The target was a bacterial UPF0033 domain-containing protein.

Target sequence: MIEKTEQNKIEIDMRGQVCPACLLVAMDHMNKNRAPLQSGAARLCIKTDNREATNTIPITARNMGYSSKVEKKDNFYEICVGIIPPTGSHK

Starting minibinder sequence: SDEEMEAIIEEIKRRLEKYGEEADDIVALLDVLKEMKSPEERVEIVRYMIREVERKGLDDEILRLLERLVRVVQ

Backbone model:
Amino acid sequence: MIEKTEQNKIEIDMRGQVCPACLLVAMDHMNKNRAPLQSGAARLCIKTDNREATNTIPITARNMGYSSKVEKKDNFYEICVGIIPPTGSHK
Amino acid sequence: SDEEMEAIIEEIKRRLEKYGEEADDIVALLDVLKEMKSPEERVEIVRYMIREVERKGLDDEILRLLERLVRVVQ
């Protein structure tokens, strides 16, 4: 029918972590929260300063049936996983 | 070798097909190995997959292939 409500945001701060910890923790959360992530009720957002995670997490997310979006902030990357609509998707 | 690594990965993926969604995290990690350059990180990822396959109770042949993969990615 209709999607409407704002997604719950699950935030995880992984700044300062070494490889491959960001990926494995992200994977664990994608598994534990599969139902809300797949339905679009929630999205998982990870903060990392690890550039490799911006490649590996989207790969794993896509294979597990999620969308992902990577955003570069001033001092870190934010990687969001779930059912992520494209920016500007409206009218 | 890279060819041997790829061949083992594809055989594991083929055997994982029957598990569907239960194994999609393992399939995802197999794809990530291609993007990783550090042998130490590759080994950590493959050992994680071994633990997950054991925990999920998946087919023993998959475990055998993963144990072989540990040696190939080093």
């Amino acid at each position: 029918m209709i999607e409407k409500t704002e997604q719950n945001k699950i935030e995880i701060d992984m700044r300062g972590q070494v490889c491959p910890a960001c990926l494995l923790v992200a994977m664990d959360h994608m598994n534990k929260n599969r139902a809300p992530l797949q339905s679009g009720a929630a999205r998982l957002c990870i903060k990392t300063d690890n550039r490799e995670a911006t490649n590996t997490i989207p790969i794993t997310a896509r294979n597990m049936g999620y969308s992902s979006k990577v955003e570069k902030k001033d001092n870190f990357y934010e990687i969001c996983v779930g059912i992520i609509p494209p920016t500007g998707s409206h009218k | 070798s890279d060819e041997e690594m790829e061949a083992i990965i594809e055989e594991i993926k083929r055997r994982l097909e029957k598990y569907g969604e239960e194994a999609d995290d393992i399939v995802a990690l197999l794809d990530v190995l291609k993007e990783m350059k550090s042998p130490e990180e590759r080994v950590e990822i493959v050992r994680y997959m071994i633990r997950e396959v054991e925990r999920k109770g998946l087919d023993d042949e998959i475990l055998r292939l993963l144990e072989r993969l540990v040696r190939v990615v080093q």

All structures and effects on binding described here were predicted computationally, and none was measured.

## Variant 1: p.Leu29Tyr + p.Val32Asn

Both mutations lay in binder helix 2, where Leu29 packed against target Leu23 and Met27, and Val32 against target Leu23, Thr56 and Ile59. Relative to the starting design, the first incumbent, the pair was computed to be strongly unfavorable and was discarded. The variant could not be placed reliably on the target, so its contacts were unknown. A bulky tyrosine and a polar asparagine were probably poor matches for this largely nonpolar patch, although either could have been responsible.

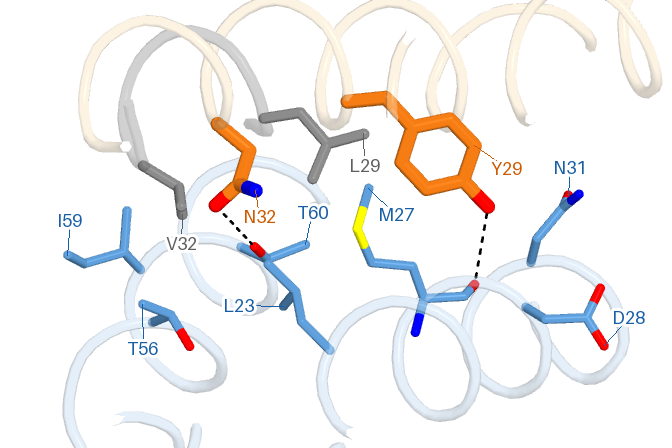
Binder mutations p.Leu29Tyr + p.Val32Asn near target Leu23, Met27, Thr56 and Ile59, with old side chains in gray, new ones in orange and target residues in blue. Dashes in these pictures mark polar contacts in a single prediction; some don't hold up in repeat predictions, and the text doesn't count them.

## Variant 2: p.Asp24Arg + p.Glu41Val

Binder Asp24, in helix 2, formed a salt bridge with target Arg34 and rested on target Met64, while Glu41, in helix 3, contacted target Cys19. Replacing both was computed to be unfavorable, and the incumbent stood. Arg24 only grazed target Asn63 and Gly65, whereas Val41 lay against target Cys19 and Pro20. Elsewhere, binder Glu35 lost contact with target Ile59, and binder Ile45 with target Leu24. Reversing the charge opposite Arg34 was a plausible cost, but it could not be separated from the change at position 41.

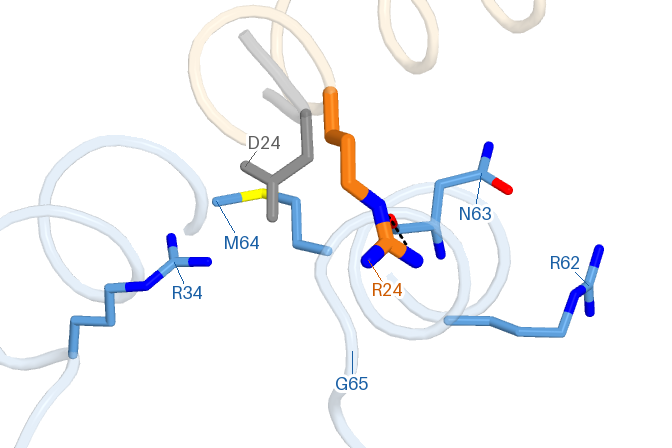
Binder mutation p.Asp24Arg with target Arg34, Asn63, Met64 and Gly65.

## Variant 3: p.Met36Ile

Met36, in the binder loop between helices 2 and 3, made only marginal contact with target Pro20. Isoleucine at this position was computed to be favorable, and the variant became the incumbent. Ile36 lightly touched target Glu52 and Thr56, while binder Val32 lost its packing on target Leu23 and binder Ile45 its packing on target Leu24. These contacts did not explain the gain. A β-branched side chain, less flexible than methionine, may have steadied the loop.

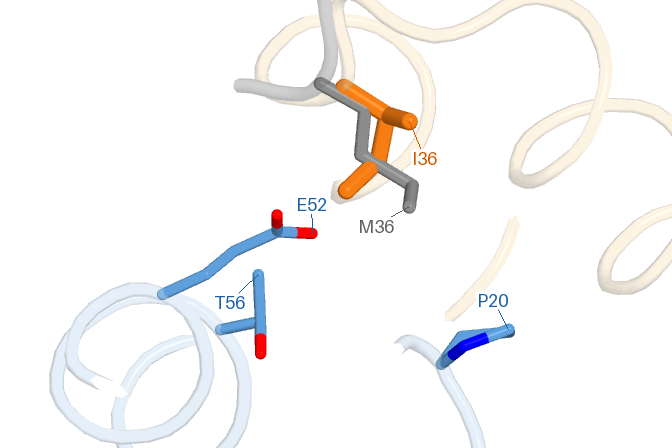
Binder mutation p.Met36Ile with target Pro20, Glu52 and Thr56.

## Variant 4: p.Glu6Asp + p.Glu40Lys

Neither Glu6, in binder helix 1, nor Glu40, in helix 3, contacted the target consistently. Shortening the first and reversing the charge of the second was computed to be neutral, so the incumbent was retained. The new residues also stayed clear of the target, which probably accounted for the tolerance. A hydrogen bond appeared between binder Tyr48 and target Asp28, without an evident net benefit.

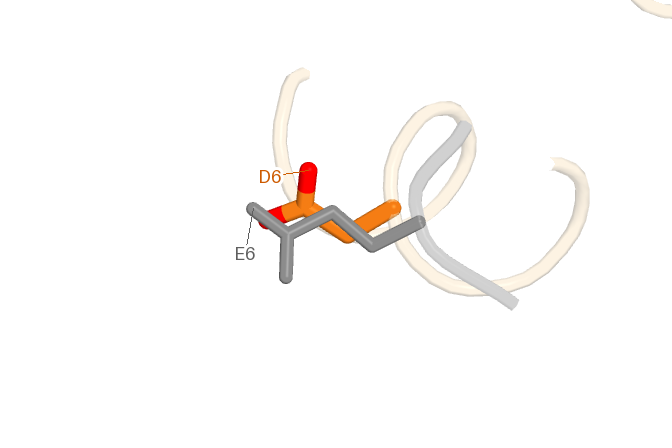
Binder mutation p.Glu6Asp, with no target residue near enough to be drawn.

## Variant 5: p.Glu22Lys + p.Leu63Val

Binder Glu22, in helix 2, and Leu63, in helix 4, had no stable partners on the target. The computed effect of mutating them was negligible, and neither change was kept. Lys22 and Val63 likewise made no lasting target contact, though binder Leu29 gained packing against target Leu24. Away from the interface, a charge reversal and a smaller aliphatic residue were apparently accommodated together.

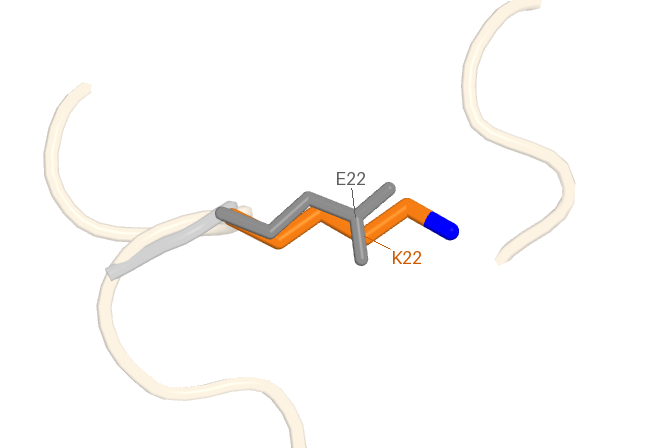
Binder mutation p.Glu22Lys, with no target residue within drawing range.

## Variant 6: p.Ile45Leu + p.Tyr48His

In helix 3 of the incumbent, Ile45 packed against target Pro20 and Tyr48 against target Leu24. This combination was computed to be highly unfavorable and was dropped. Leu45 contacted target Leu24 in place of Pro20, and His48 remained on Leu24. The loss of cover over Pro20 may have contributed, as may the smaller, more polar histidine ring, which offered less nonpolar surface to a leucine. The variant did not distinguish between these explanations.

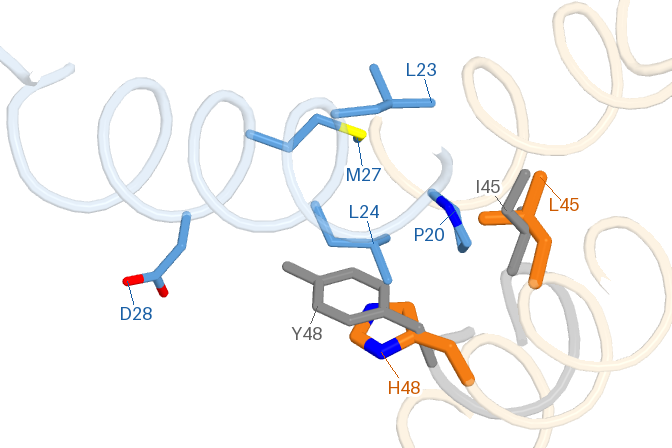
Binder mutations p.Ile45Leu + p.Tyr48His with target Pro20, Leu23, Leu24, Met27 and Asp28.

## Variant 7: p.Asp25Phe + p.Tyr48Ile

Asp25, in binder helix 2, hydrogen-bonded to target Asn31 and packed against both that residue and target Met64. Binder Tyr48 lay on target Leu24. Together, the mutations were computed to be strongly unfavorable, leaving the incumbent in place. No dependable binding arrangement emerged. Phenylalanine could not reproduce the side-chain hydrogen bond of aspartate and needed far more room, while isoleucine lacked the reach and flat ring of tyrosine. Either change might have disrupted the fit.

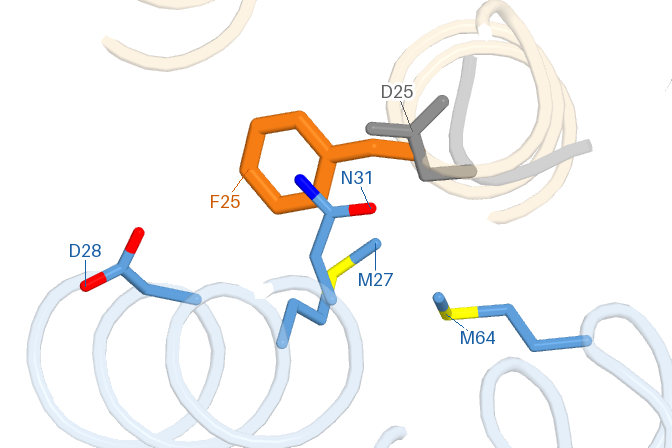
Binder mutation p.Asp25Phe with target Met27, Asp28, Asn31 and Met64.

## Variant 8: p.Asp24Trp + p.Glu41Tyr

Binder Asp24 paired with target Arg34 and contacted target Met64. Binder Glu41 now packed against target Cys19 and Pro20, close to the like charge of target Glu52. Exchanging the two acids for aromatic residues was computed to be unfavorable, and the variant was set aside. Trp24 retained the Met64 contact but lost the salt bridge, and Tyr41 still lay against Cys19 and Pro20. Any relief of repulsion near Glu52 was seemingly outweighed, whether by the missing ion pair or by the added bulk.

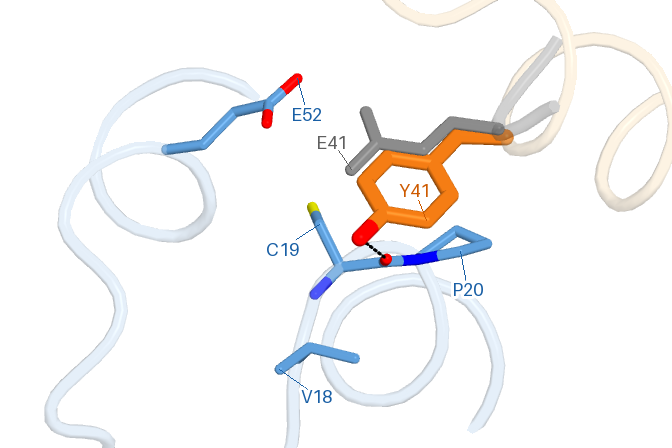
Binder mutation p.Glu41Tyr with target Val18, Cys19, Pro20 and Glu52.

## Variant 9: p.Asp25Glu

This mutation preserved the charge of binder Asp25, the partner of target Asn31 and Met64, and lengthened its side chain by one methylene group. It was computed to be strongly unfavorable and was not adopted. Glu25 packed against target Met27, giving up the Asn31 hydrogen bond and both original packing contacts. Nearby, binder Asp24 lost target Met64 and binder Ala28 lost target Asn63, although binder Leu29 gained target Leu24. The site thus appeared to depend on the short reach of aspartate as well as its polarity, a reading that also fitted the Phe25 variant.

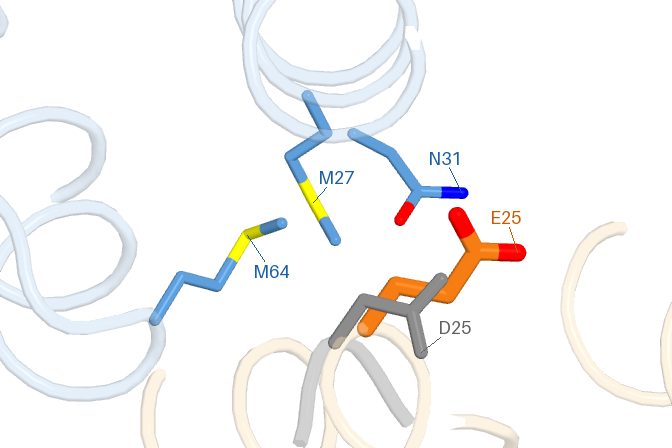
Binder mutation p.Asp25Glu with target Met27, Asn31 and Met64.

## Variant 10: p.Ile45Val

Binder Ile45, which rested on target Pro20, was shortened by one carbon. The change was computed to be neutral, and isoleucine was kept. Val45 maintained the Pro20 contact, while binder Ala28 lost its packing on target Asn63. Isoleucine and valine share a β-branch that leucine lacks, so this shape may have suited Pro20. Leucine, however, had been tested only alongside p.Tyr48His.

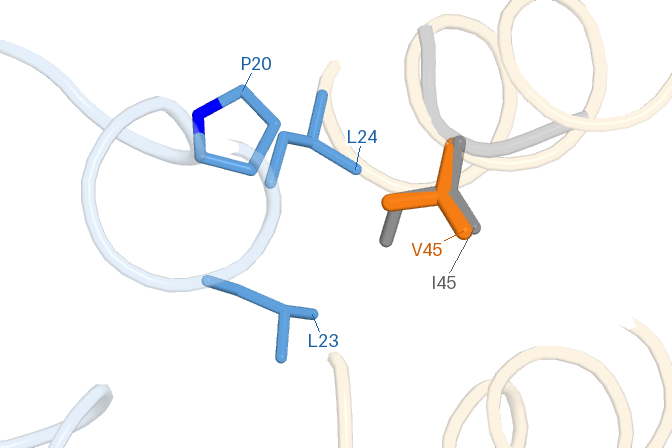
Binder mutation p.Ile45Val with target Pro20, Leu23 and Leu24.

## Variant 11: p.Glu41Tyr

Here tyrosine was the sole change, replacing the binder glutamate that touched target Cys19 and Pro20 near target Glu52. On its own it was computed to be unfavorable, and the incumbent was unchanged. Tyr41 kept both packing contacts and removed the like-charge pairing, so the contacts did not account for the result. A flexible, charged residue may have suited this position better than either tyrosine or valine. Because this mutation was costly by itself, the outcome of variant 8 could not be assigned to the loss of Asp24.

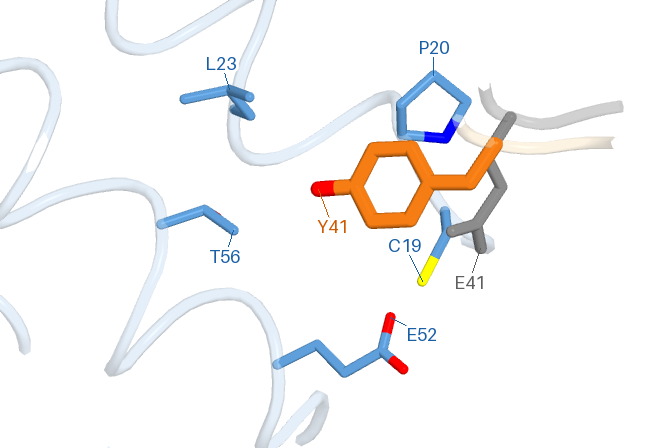
Binder mutation p.Glu41Tyr with target Cys19, Pro20, Leu23, Glu52 and Thr56.

## Variant 12: p.Asp31Ala

Asp31, in binder helix 2, formed a hydrogen bond with target Asn63. Truncation to alanine had no appreciable computed effect and was not carried forward. Ala31 lacked the bond and merely brushed target Ile59 and Asn63. The interaction may have contributed little, or the high helix propensity of alanine may have offset its loss. In contrast to binder Asp25, this hydrogen-bonding aspartate appeared replaceable.

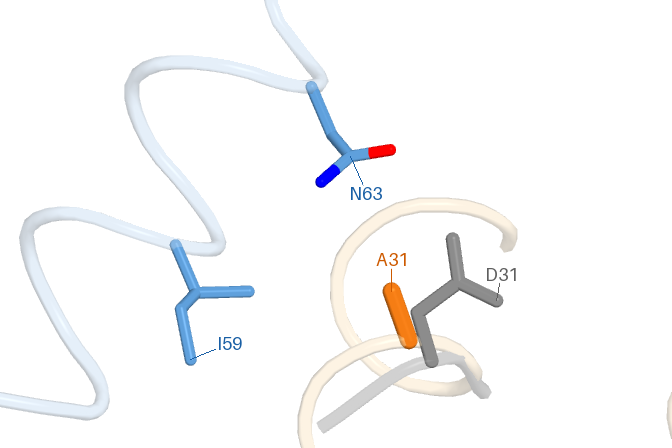
Binder mutation p.Asp31Ala with target Ile59 and Asn63.

## Variant 13: p.Ile50Met + p.Glu52Leu

Binder Ile50 and Glu52 both lay in helix 3, without persistent target contacts. The double mutation was computed to be favorable, and both changes joined Ile36 in the new incumbent. Met50 remained off the interface, and Leu52 just reached target Asn31. The clearer differences arose elsewhere: binder Tyr48 gained a hydrogen bond and packing with target Asp28, and binder Ile36 packed against target Glu52.

The mutations may have adjusted the seating of helix 3, or removing a negative charge may have eased its approach to target Asp28. Neither was tested alone. The Tyr48 hydrogen bond had also appeared in neutral variant 4, so it was unlikely to be the whole explanation.

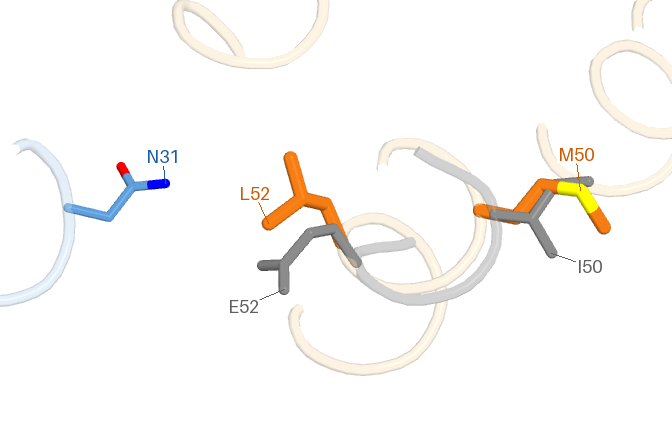
Binder mutations p.Ile50Met + p.Glu52Leu with target Asn31.

## Variant 14: p.Lys13Arg + p.Arg14Ala

The adjacent basic residues Lys13 and Arg14, in binder helix 1, did not engage the target steadily. Their replacement was computed to be neutral and was not retained. Arg13 and Ala14 formed no regular target contacts either, suggesting that the lost positive charge was too remote to matter.

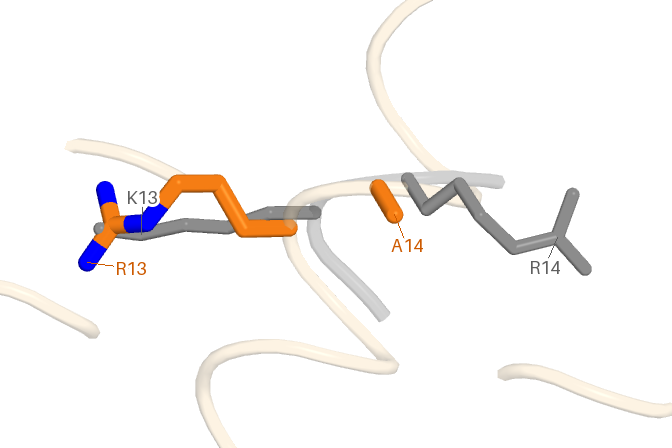
Binder mutations p.Lys13Arg + p.Arg14Ala, with no target residue close enough to show.

## Variant 15: p.Arg64Lys

Arg64, in binder helix 4, had no consistent contact with the target. Lysine was computed to be essentially equivalent, and the incumbent stood. Lys64 also lay outside the interface, where an exchange that conserved charge probably altered little.

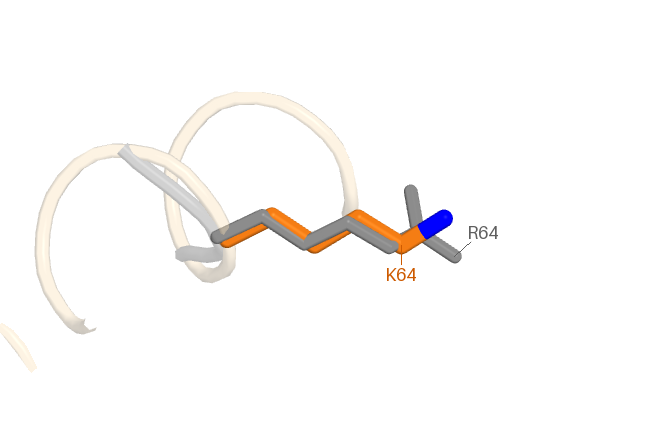
Binder mutation p.Arg64Lys, with no target residue near enough to appear.

## Variant 16: p.Glu6Asp + p.Val27Ile

Binder Glu6, in helix 1, and Val27, in helix 2, both lacked stable target contacts. These conservative mutations were computed to be neutral together, and neither was adopted. Asp6 and Ile27 did not engage the target. Although position 27 belonged to a binding helix, its side chain probably pointed away from the contact face.

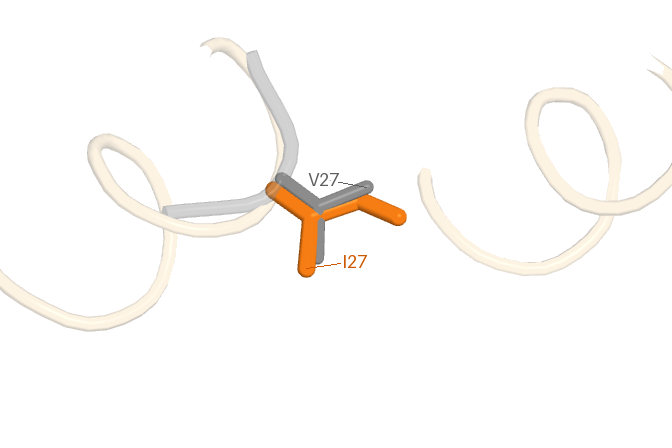
Binder mutation p.Val27Ile, with no target residue close enough to be drawn.

## Final design and predicted requirements

The best design was variant 13, carrying p.Met36Ile + p.Ile50Met + p.Glu52Leu. It was computed to be far more favorable than the starting design, and its interface was predicted with confidence.

Final sequence: SDEEMEAIIEEIKRRLEKYGEEADDIVALLDVLKEIKSPEERVEIVRYMMRLVERKGLDDEILRLLERLVRVVQ

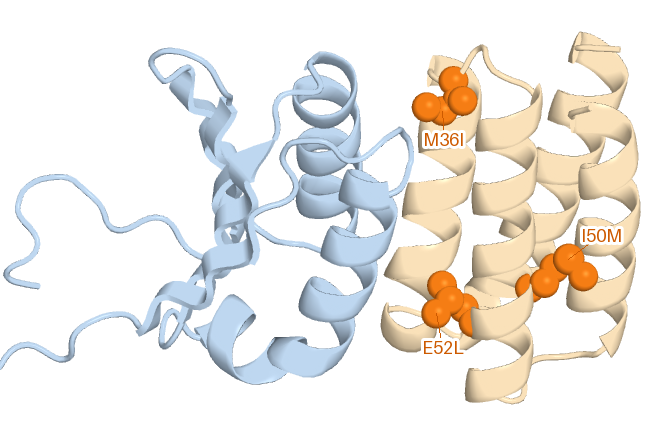
The final complex, with the target in pale blue, the binder in pale orange and side chains that differ from the start as orange spheres.

The predictions favored an interface carried by binder helices 2 and 3. The clearest requirement was aspartate at binder position 25, hydrogen-bonded to target Asn31, where even glutamate was strongly unfavorable. Binder Asp24 supplied a neighboring salt bridge to target Arg34, though its contribution was never isolated. Further along helix 2, the modelled fit used aliphatic residues: Ala28 against target Thr60 and Asn63, Leu29 against target Leu23 and Met27, and Val32 against target Thr56 and Thr60. Isoleucine was preferred to methionine at loop position 36.

In helix 3, the predictions favored glutamate over tyrosine at position 41, beside target Cys19 and Pro20, and accepted isoleucine or valine at position 45, against Pro20. Binder Tyr48 combined packing on target Leu24 and Met27 with hydrogen bonding to target Asp28, and the Met50 and Leu52 pair was beneficial despite little direct contact. Binder Asp31 and the tested positions in helices 1 and 4 tolerated change without gain.

The changes to avoid, according to the predictions, were longer side chains at binder position 25 and tyrosine at 41. Paired mutations also argued, less specifically, against bulky or polar replacements at 29 and 32, and against giving up the acid at 24 or the tyrosine at 48.